# Mutations in a nanobody designed against RlpA

The target is the probable endolytic peptidoglycan transglycosylase RlpA from bacteria.

Target sequence: MSTGSCGASYYGEPQMTASGERFNPAAMTAAHKTLPLGSKVRVTNPNNGESVTVRINDRGPYVGGRCLDLSRAAFAAIGNIGAGVMRVKYEVLGR

Starting nanobody sequence (both chains numbered sequentially): DVQLQASGGGSVQAGGSLRLSCVASQNIDRFLVMGWYRQVPGSQRERVALIYVEGTEYAGSVEGRFTISRDNAKNSIYLQMNNLKPEDSAVYYCRANYNTDYWGQGTQVTVSS

Structure prediction before any mutation:
């Protein structure tokens, strides 16, 4: 079981995801550089203690200090869209 | 712009029920996330329930007791609150988000033991 923390942001542009899905800003999904597609990850905002579970369906981000790009819905579930980025804790769950 | 009107609060004894309503001034199909939050004076606002296209989320403290629902035809979301506890006493706010957050004015819920 893997845990960690990193910067998270949300998708800037629509595109096909690495899993072959059309990007859906309303779905609870995220991009990660290396986690298997289909992985479930619990993402927690430590500032408010709120969590959301996302399914990894894409690759990236490739920016130092960030390891997750969330859908807009997932980001909004635990944070303020206007912030653009937040530090998160994450826990990789079973499938 | 978007305005949210929350209502349905009140006073009940522990074990009772209330149903909160939140009516939006525009079609709610446009929002990615809507939900209910609550705040006790001196504390930060906390998430109670969310509703989005793929499902719902609940705070652990209300799971099994509260149900969020949506009626697109009435531009409304609801929070059915059952088996209320004194710890549920707070001002309840509705939220809607697409590109920015919209918040209602809040409705007071008071649960007496």
């Amino acid at each position: 079981m893997s845990t960690g923390s990193c910067g998270a942001s949300y998708y800037g542009e629509p595109q096909m995801t690495a899993s072959g899905e059309r990007f859906n800003p309303a779905a609870m999904t995220a991009a990660h550089k290396t986690l298997p597609l289909g992985s479930k990850v619990r993402v927690t905002n430590p500032n408010n203690g709120e969590s959301v579970t996302v399914r990894i369906n894409d690759r990236g981000p490739y920016v130092g200090g960030r390891c997750l790009d969330l859908s807009r819905a997932a980001f909004a579930a635990i944070g303020n869209i206007g912030a653009g980025v937040m530090r998160v804790k994450y826990e990789v769950l079973g499938r | 712009d978007v305005q949210l009107q929350a209502s349905g609060g009140g006073s009940v004894q522990a074990g009772g029920s209330l149903r909160l309503s939140c009516v939006a001034s525009q079609n709610i199909d446009r929002f990615l996330v809507m939900g209910w939050y609550r705040q006790v004076p001196g504390s930060q606002r906390e998430r109670v329930a969310l509703i989005y296209v793929e499902g719902t989320e609940y705070a652990g403290s209300v799971e099994g007791r509260f149900t969020i629902s949506r009626d697109n035809a009435k531009n409304s979301i609801y929070l059915q609150m059952n088996n209320l506890k004194p710890e549920d006493s707070a001002v309840y706010y509705c939220r809607a988000n697409y590109n920015t957050d919209y918040w209602g004015q809040g409705t007071q819920v008071t649960v007496s033991s």

All structures and binding effects described here are computed predictions and do not come from experiments.

## Val33 to Ile and Glu57 to Arg

When introduced into the starting binder, the first baseline, Val33 to Ile and Glu57 to Arg are predicted to impair binding. Val33 in CDR1 originally rests against target Ala73, while Glu57 in CDR2 has no stable partner. The mutant cannot be placed reliably on the target, so neither mutation can be singled out.

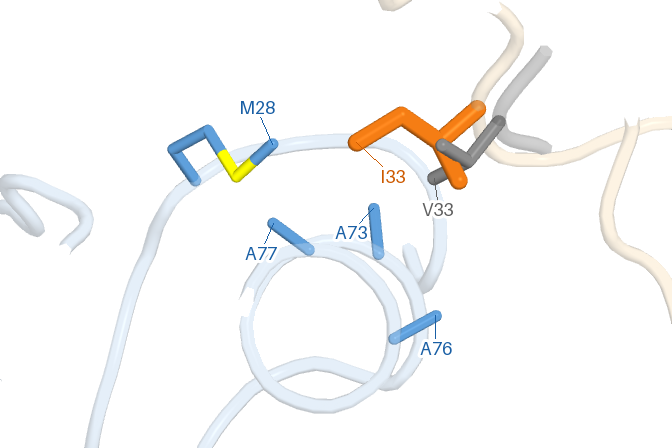
Val33 to Ile near target Met28, Ala73, Ala76 and Ala77, with the old side chain in gray, the new one in orange and target residues in blue. The close-ups each come from a single predicted structure, whose polar contacts are dashed; the text counts only contacts that most of the models share.

## Glu54 to Met

The modelled interaction of the Glu54 to Met mutant loses strength against the baseline. Glu54 in CDR2 lies against target Ala27 and hydrogen-bonds to the backbone of Met28. Methionine is a poor substitute for a carboxylate as a hydrogen-bond acceptor, which may explain the loss, although the mutant's pose is too uncertain to tell.

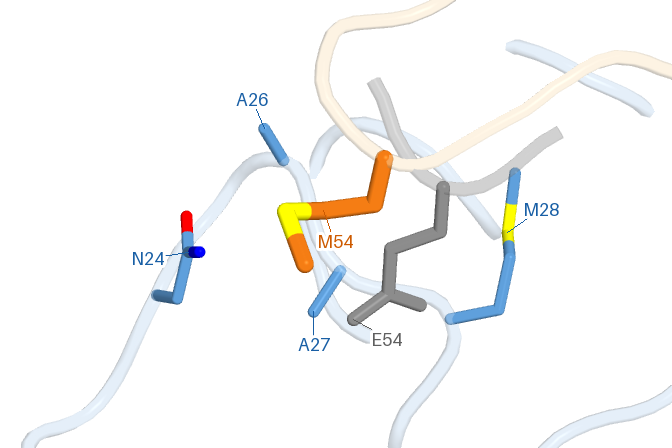
Glu54 to Met beside target Asn24, Ala26, Ala27 and Met28.

## Val33 to Leu and Tyr98 to Val

Val33 to Leu with Tyr98 to Val merits attention because it improves predicted binding. Leucine moves the contact made by position 33 from target Ala73 to Ala76 and Ala77, helical residues whose methyl groups suit a nonpolar partner. In CDR3, Tyr98 makes a backbone hydrogen bond to target Arg72, which Val98 only grazes. The longer reach of leucine is a plausible source of the gain, but the mutations are not tested separately. Both enter the baseline.

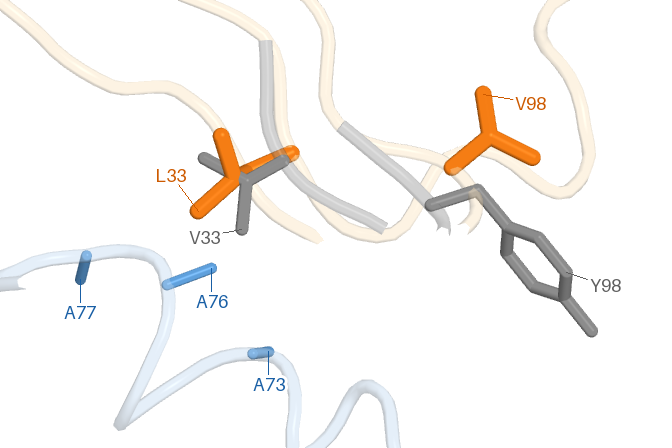
Val33 to Leu and Tyr98 to Val, with target Ala73, Ala76 and Ala77.

## Tyr52 to Glu and Asn97 to Trp

Compared with the baseline, Tyr52 to Glu with Asn97 to Trp is predicted to reduce affinity sharply. Tyr52 in CDR2 leans on target Met28, and Asn97 in CDR3 lightly contacts target Ala76 and Ile81. The mutant has no dependable pose. A charge beside methionine or a bulky indole against the helix could each be responsible.

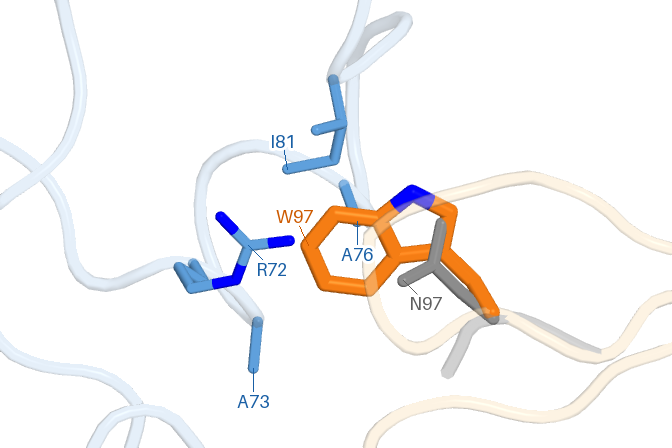
Asn97 to Trp, superimposed on the baseline pose, with target Arg72, Ala73, Ala76 and Ile81.

## Glu57 to Ile

In this binder, Glu57 to Ile greatly improves predicted binding. Glu57 only skims target Ser51, whereas isoleucine lies at the edge of a nonpolar patch formed by target Met28, Val52 and Ala77. The new contacts are light, and binder Glu54 loses its hydrogen bond to the Met28 backbone, so contacts alone hardly account for so large a gain. Replacing a charge with a hydrocarbon may make this patch easier to bury. Ile57 joins the baseline.

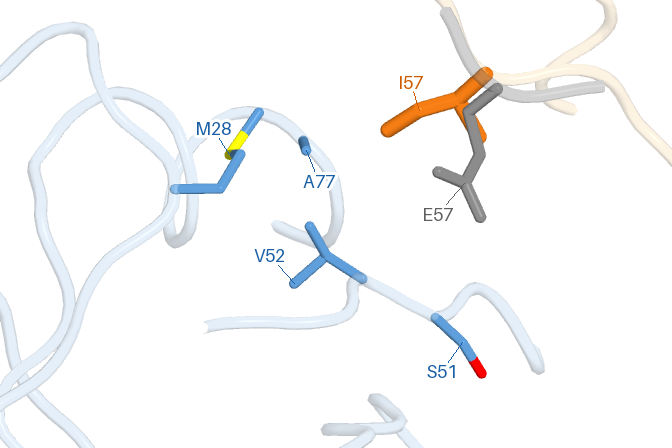
Glu57 to Ile among target Met28, Ser51, Val52 and Ala77.

## Arg95 to Tyr and Asp101 to Ser

The interaction computed for the mutant carrying Arg95 to Tyr and Asp101 to Ser is much weaker than that of the baseline. Both positions are in CDR3. Arg95 donates a hydrogen bond to the backbone of target Ala76, which tyrosine merely brushes, and Ser101 gives up the faint contact of Asp101 with target Asn80. Binder Leu33 and Asn97 settle against target Ala73 and Ala76, respectively, apparently without making up for these losses.

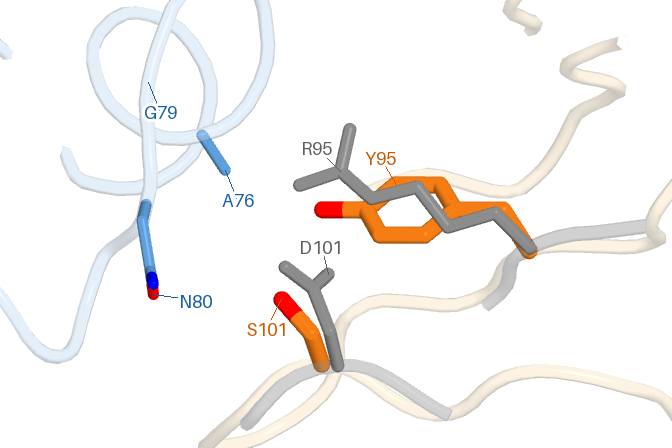
Arg95 to Tyr and Asp101 to Ser, with target Ala76, Gly79 and Asn80.

## Tyr52 to Glu and Val98 to Trp

Tyr52 to Glu with Val98 to Trp is notable for a large fall in predicted binding. The pair replaces the ring resting on target Met28 and enlarges a residue at the fringe of target Arg72, and no reliable pose results. Both Glu52 mutants fare badly, suggesting that a carboxylate is unwelcome there, though each also carries a new tryptophan.

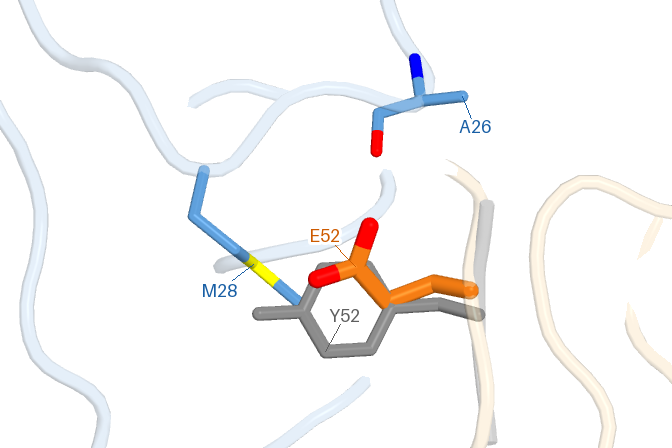
Tyr52 to Glu beside target Ala26 and Met28.

## Leu33 to Glu and Arg95 to Ile

Relative to the baseline, Leu33 to Glu with Arg95 to Ile is expected to lower affinity substantially. Both original residues engage target Ala76, leucine through nonpolar contact and arginine through a hydrogen bond to its backbone. The mutant's placement is uncertain, but the chemistry looks mismatched at both positions: glutamate brings a charge to an alanine-rich surface, and the isoleucine side chain cannot donate a hydrogen bond.

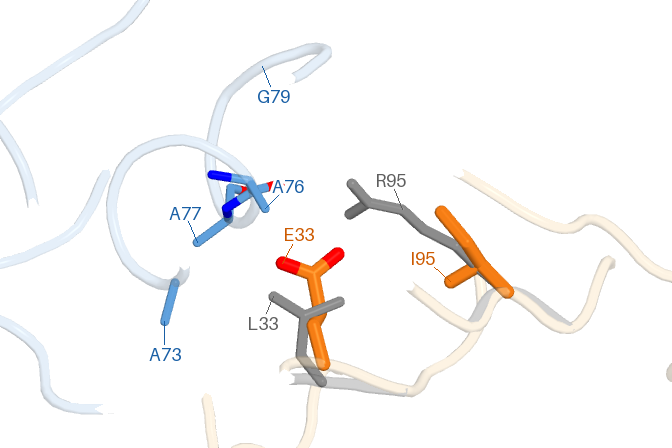
Leu33 to Glu and Arg95 to Ile, superimposed on the baseline pose, with target Ala73, Ala76, Ala77 and Gly79.

## Asp101 to Asn

Introducing Asp101 to Asn impairs predicted binding. Either residue makes only marginal contact with target Asn80, and binder Asn99 even gains a hydrogen bond to target Arg72. The contacts therefore do not explain the decline. One possibility is that the negative charge helps organize CDR3 itself.

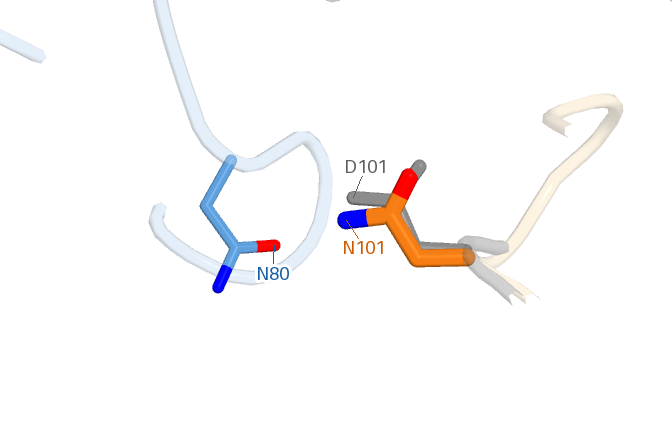
Asp101 to Asn next to target Asn80.

## Leu32 to Trp and Leu50 to Gln

The mutant combining Leu32 to Trp and Leu50 to Gln loses much of the baseline's predicted binding strength. In CDR1, Trp32 retains the contacts of leucine with target Ala26 and Arg72 and extends to Pro25. In CDR2, Gln50 stays against target Ala77 and adds a hydrogen bond to its backbone. Binder Asn99 also bonds to target Arg72, while binder Val53 loses contact with target Ala26. The added contacts evidently do not guarantee a better fit: the indole may displace its neighbors, or burying a polar amide may be costly.

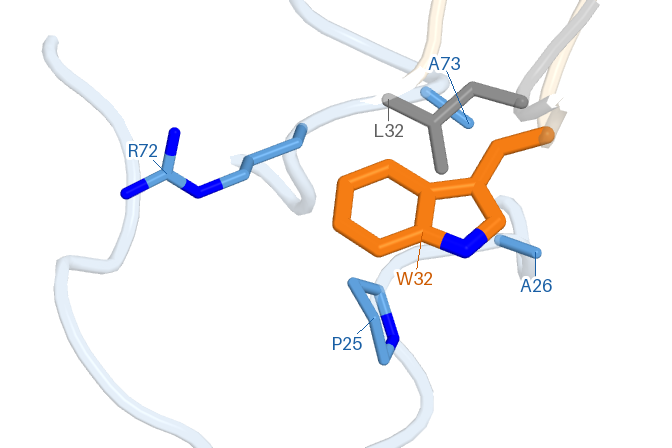
Leu32 to Trp with target Pro25, Ala26, Arg72 and Ala73.

## Ile57 to Thr

Ile57 to Thr is of interest because it severely impairs modelled binding. Threonine is branched like isoleucine but is smaller and polar, and it keeps none of the light contacts with target Met28, Val52 and Ala77. Binder Glu54 recovers its hydrogen bond to the Met28 backbone, which does not offset the loss. Together with the Glu57 to Ile result, this points to a need for nonpolar bulk at position 57.

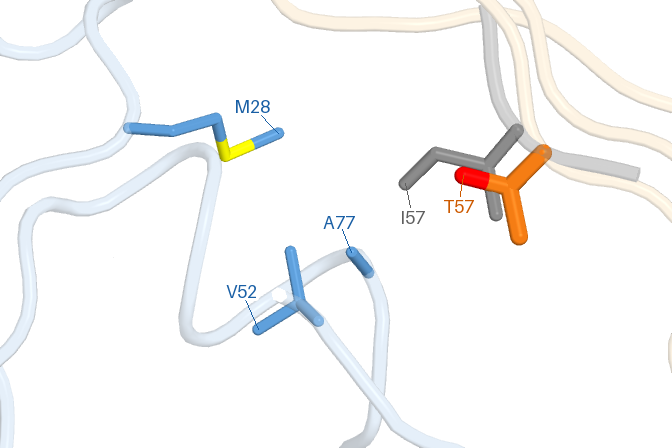
Ile57 to Thr near target Met28, Val52 and Ala77.

## Arg95 to Leu and Val98 to Asp

Against the baseline, Arg95 to Leu with Val98 to Asp is predicted to reduce affinity markedly. Leucine removes the side-chain donor that bonds to the backbone of target Ala76. Aspartate might in principle pair with target Arg72, which Val98 just reaches, but the mutant yields no trustworthy pose to support such a pairing.

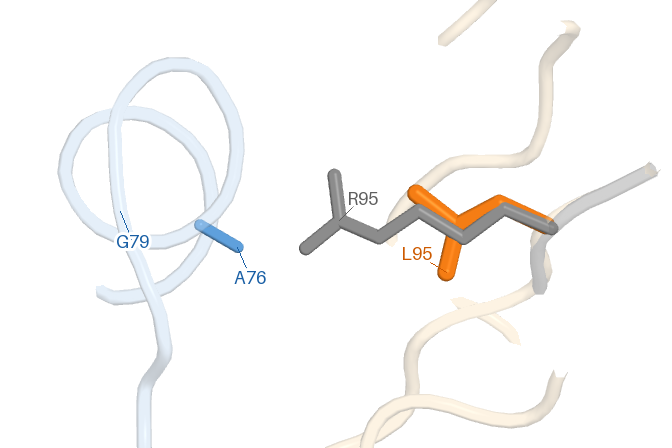
Arg95 to Leu, superimposed on the baseline pose, with target Ala76 and Gly79.

## Glu54 to Pro and Asn99 to Ala

When placed in the binder together, Glu54 to Pro and Asn99 to Ala strongly impair predicted binding. Pro54 loses the contact of glutamate with target Ala27, and neighboring Val53 comes away from target Ala26. In CDR3, the backbone hydrogen bond from Asn99 to target Arg72 disappears, leaving Ala99 in slight contact with target Ile81. Binder Arg95 gains a bond to the backbone of target Gly79. Because alanine has the same backbone groups as asparagine, and proline restricts the chain, these changes suggest that both loops shift.

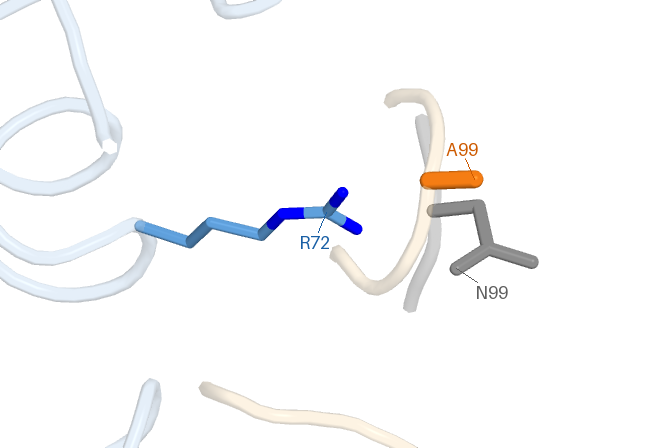
Asn99 to Ala beside target Arg72.

## Arg95 to Gln

The computed interaction of the Arg95 to Gln mutant is far weaker than that of the baseline. Glutamine can donate hydrogen bonds, but it is shorter and uncharged, and it forms no lasting contact in place of the bond to the backbone of target Ala76. Binder Leu33 and Asn97 gain contacts with target Ala73 and Ala76, and framework Arg47 forms a salt bridge with target Glu50, without compensating. This single mutation isolates the importance of Arg95, whose reach and charge probably suit the exposed carbonyls near the end of the target helix.

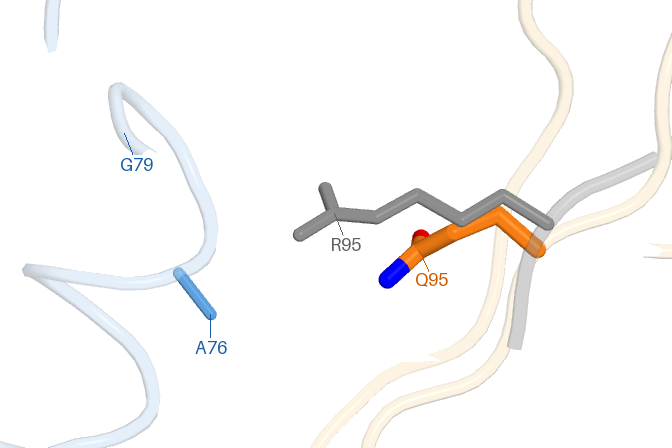
Arg95 to Gln with target Ala76 and Gly79.

## Glu54 to Asp

Glu54 to Asp is informative because it leaves predicted binding about the same. The shorter side chain keeps its charge but only skirts target Ala27, so close contact there appears dispensable. Given the earlier result with methionine, acidic or polar character may matter more than length. The baseline keeps Glu54.

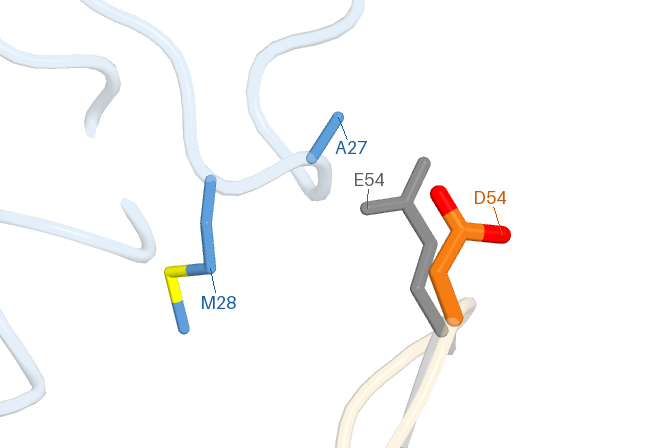
Glu54 to Asp near target Ala27 and Met28.

## Leu32 to Thr and Tyr52 to Arg

Leu32 to Thr with Tyr52 to Arg is predicted to reduce affinity greatly compared with the baseline. Threonine offers less nonpolar surface than the leucine lying against target Ala26 and Arg72, and arginine puts a charge where tyrosine meets target Met28. The mutant has no well-defined pose, and either mutation could be the cause.

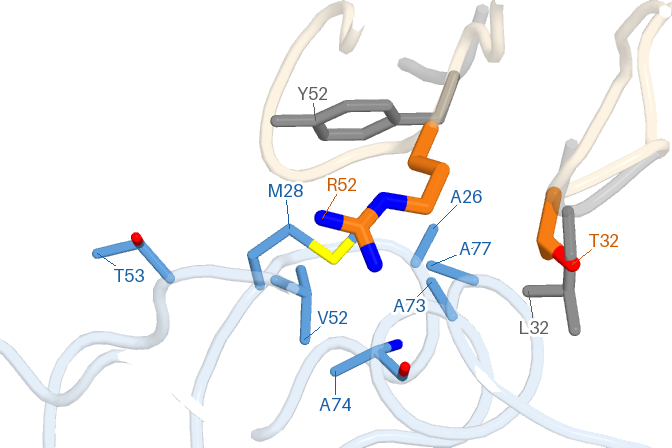
Leu32 to Thr and Tyr52 to Arg, superimposed on the baseline pose, with target residues including Ala26, Met28, Val52, Ala73 and Ala77.

## Tyr52 to Asn and Asn97 to Leu

Introduced together, Tyr52 to Asn and Asn97 to Leu improve predicted binding. Asn52 trades the contact of tyrosine with target Met28 for a hydrogen bond to the backbone of Ala26, so an aromatic ring is not essential here. Leu97 sits firmly against target Ile81, a natural nonpolar partner that asparagine only grazes. Binder Arg95 also lies closer against target Ala76 and adds a bond to the Gly79 backbone. The credit cannot be divided between the two mutations, and both are kept.

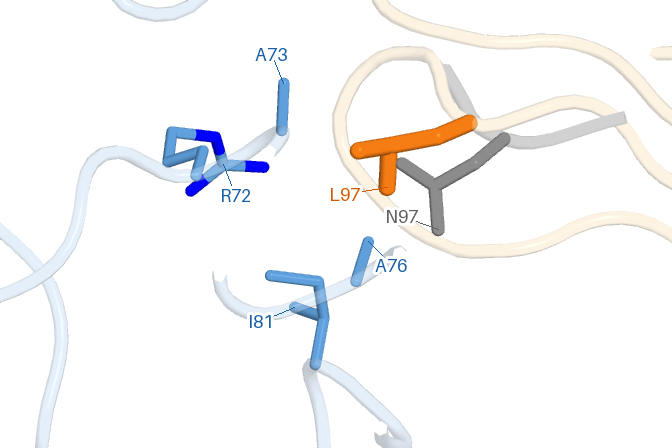
Asn97 to Leu with target Arg72, Ala73, Ala76 and Ile81.

## Final design

The best design carries Val33 to Leu, Tyr52 to Asn, Glu57 to Ile, Asn97 to Leu and Tyr98 to Val. It is predicted to bind far better than the starting nanobody, and its interface is modelled with confidence.

Final sequence: DVQLQASGGGSVQAGGSLRLSCVASQNIDRFLLMGWYRQVPGSQRERVALINVEGTIYAGSVEGRFTISRDNAKNSIYLQMNNLKPEDSAVYYCRALVNTDYWGQGTQVTVSS

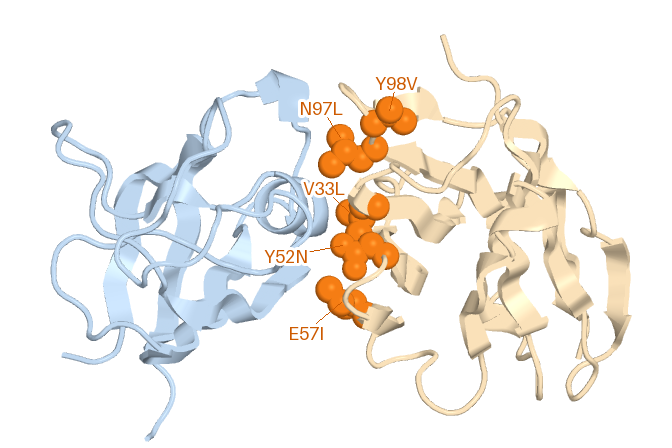
The final complex, with the target in pale blue, the binder in pale orange and side chains that differ from the start as orange spheres.

## What the predictions favor against RlpA

The predictions favor medium-sized aliphatic side chains around the target's helical surface: binder Leu33 on Ala76, Leu50 on Ala77, Leu97 on Ile81, and Leu32 between Pro25 and Arg72. Isoleucine at binder position 57, near target Met28, Val52 and Ala77, has the clearest support, despite its light contacts.

The polar interactions go mostly to the target backbone. Binder position 95 favors arginine, which bonds to Ala76 and Gly79, while a small neutral amide at position 52 bonds to Ala26. The backbone of binder Asn99 holds target Arg72. Two framework residues, neither varied, extend the interface: Arg47 engages target Glu50, Ser51 and Ala77, and Gln44 meets target Asn47 and Asn48. Acidic residues are favored at binder positions 54 and 101.

Single mutations argue against replacing Arg95, placing a polar residue at 57, putting methionine at 54 or neutralizing Asp101. Paired mutations argue, less conclusively, against a charge at 33 or 52, tryptophan at 32, 97 or 98, and proline at 54. Extra contacts alone are a poor guide, since several mutants gain them while losing predicted affinity.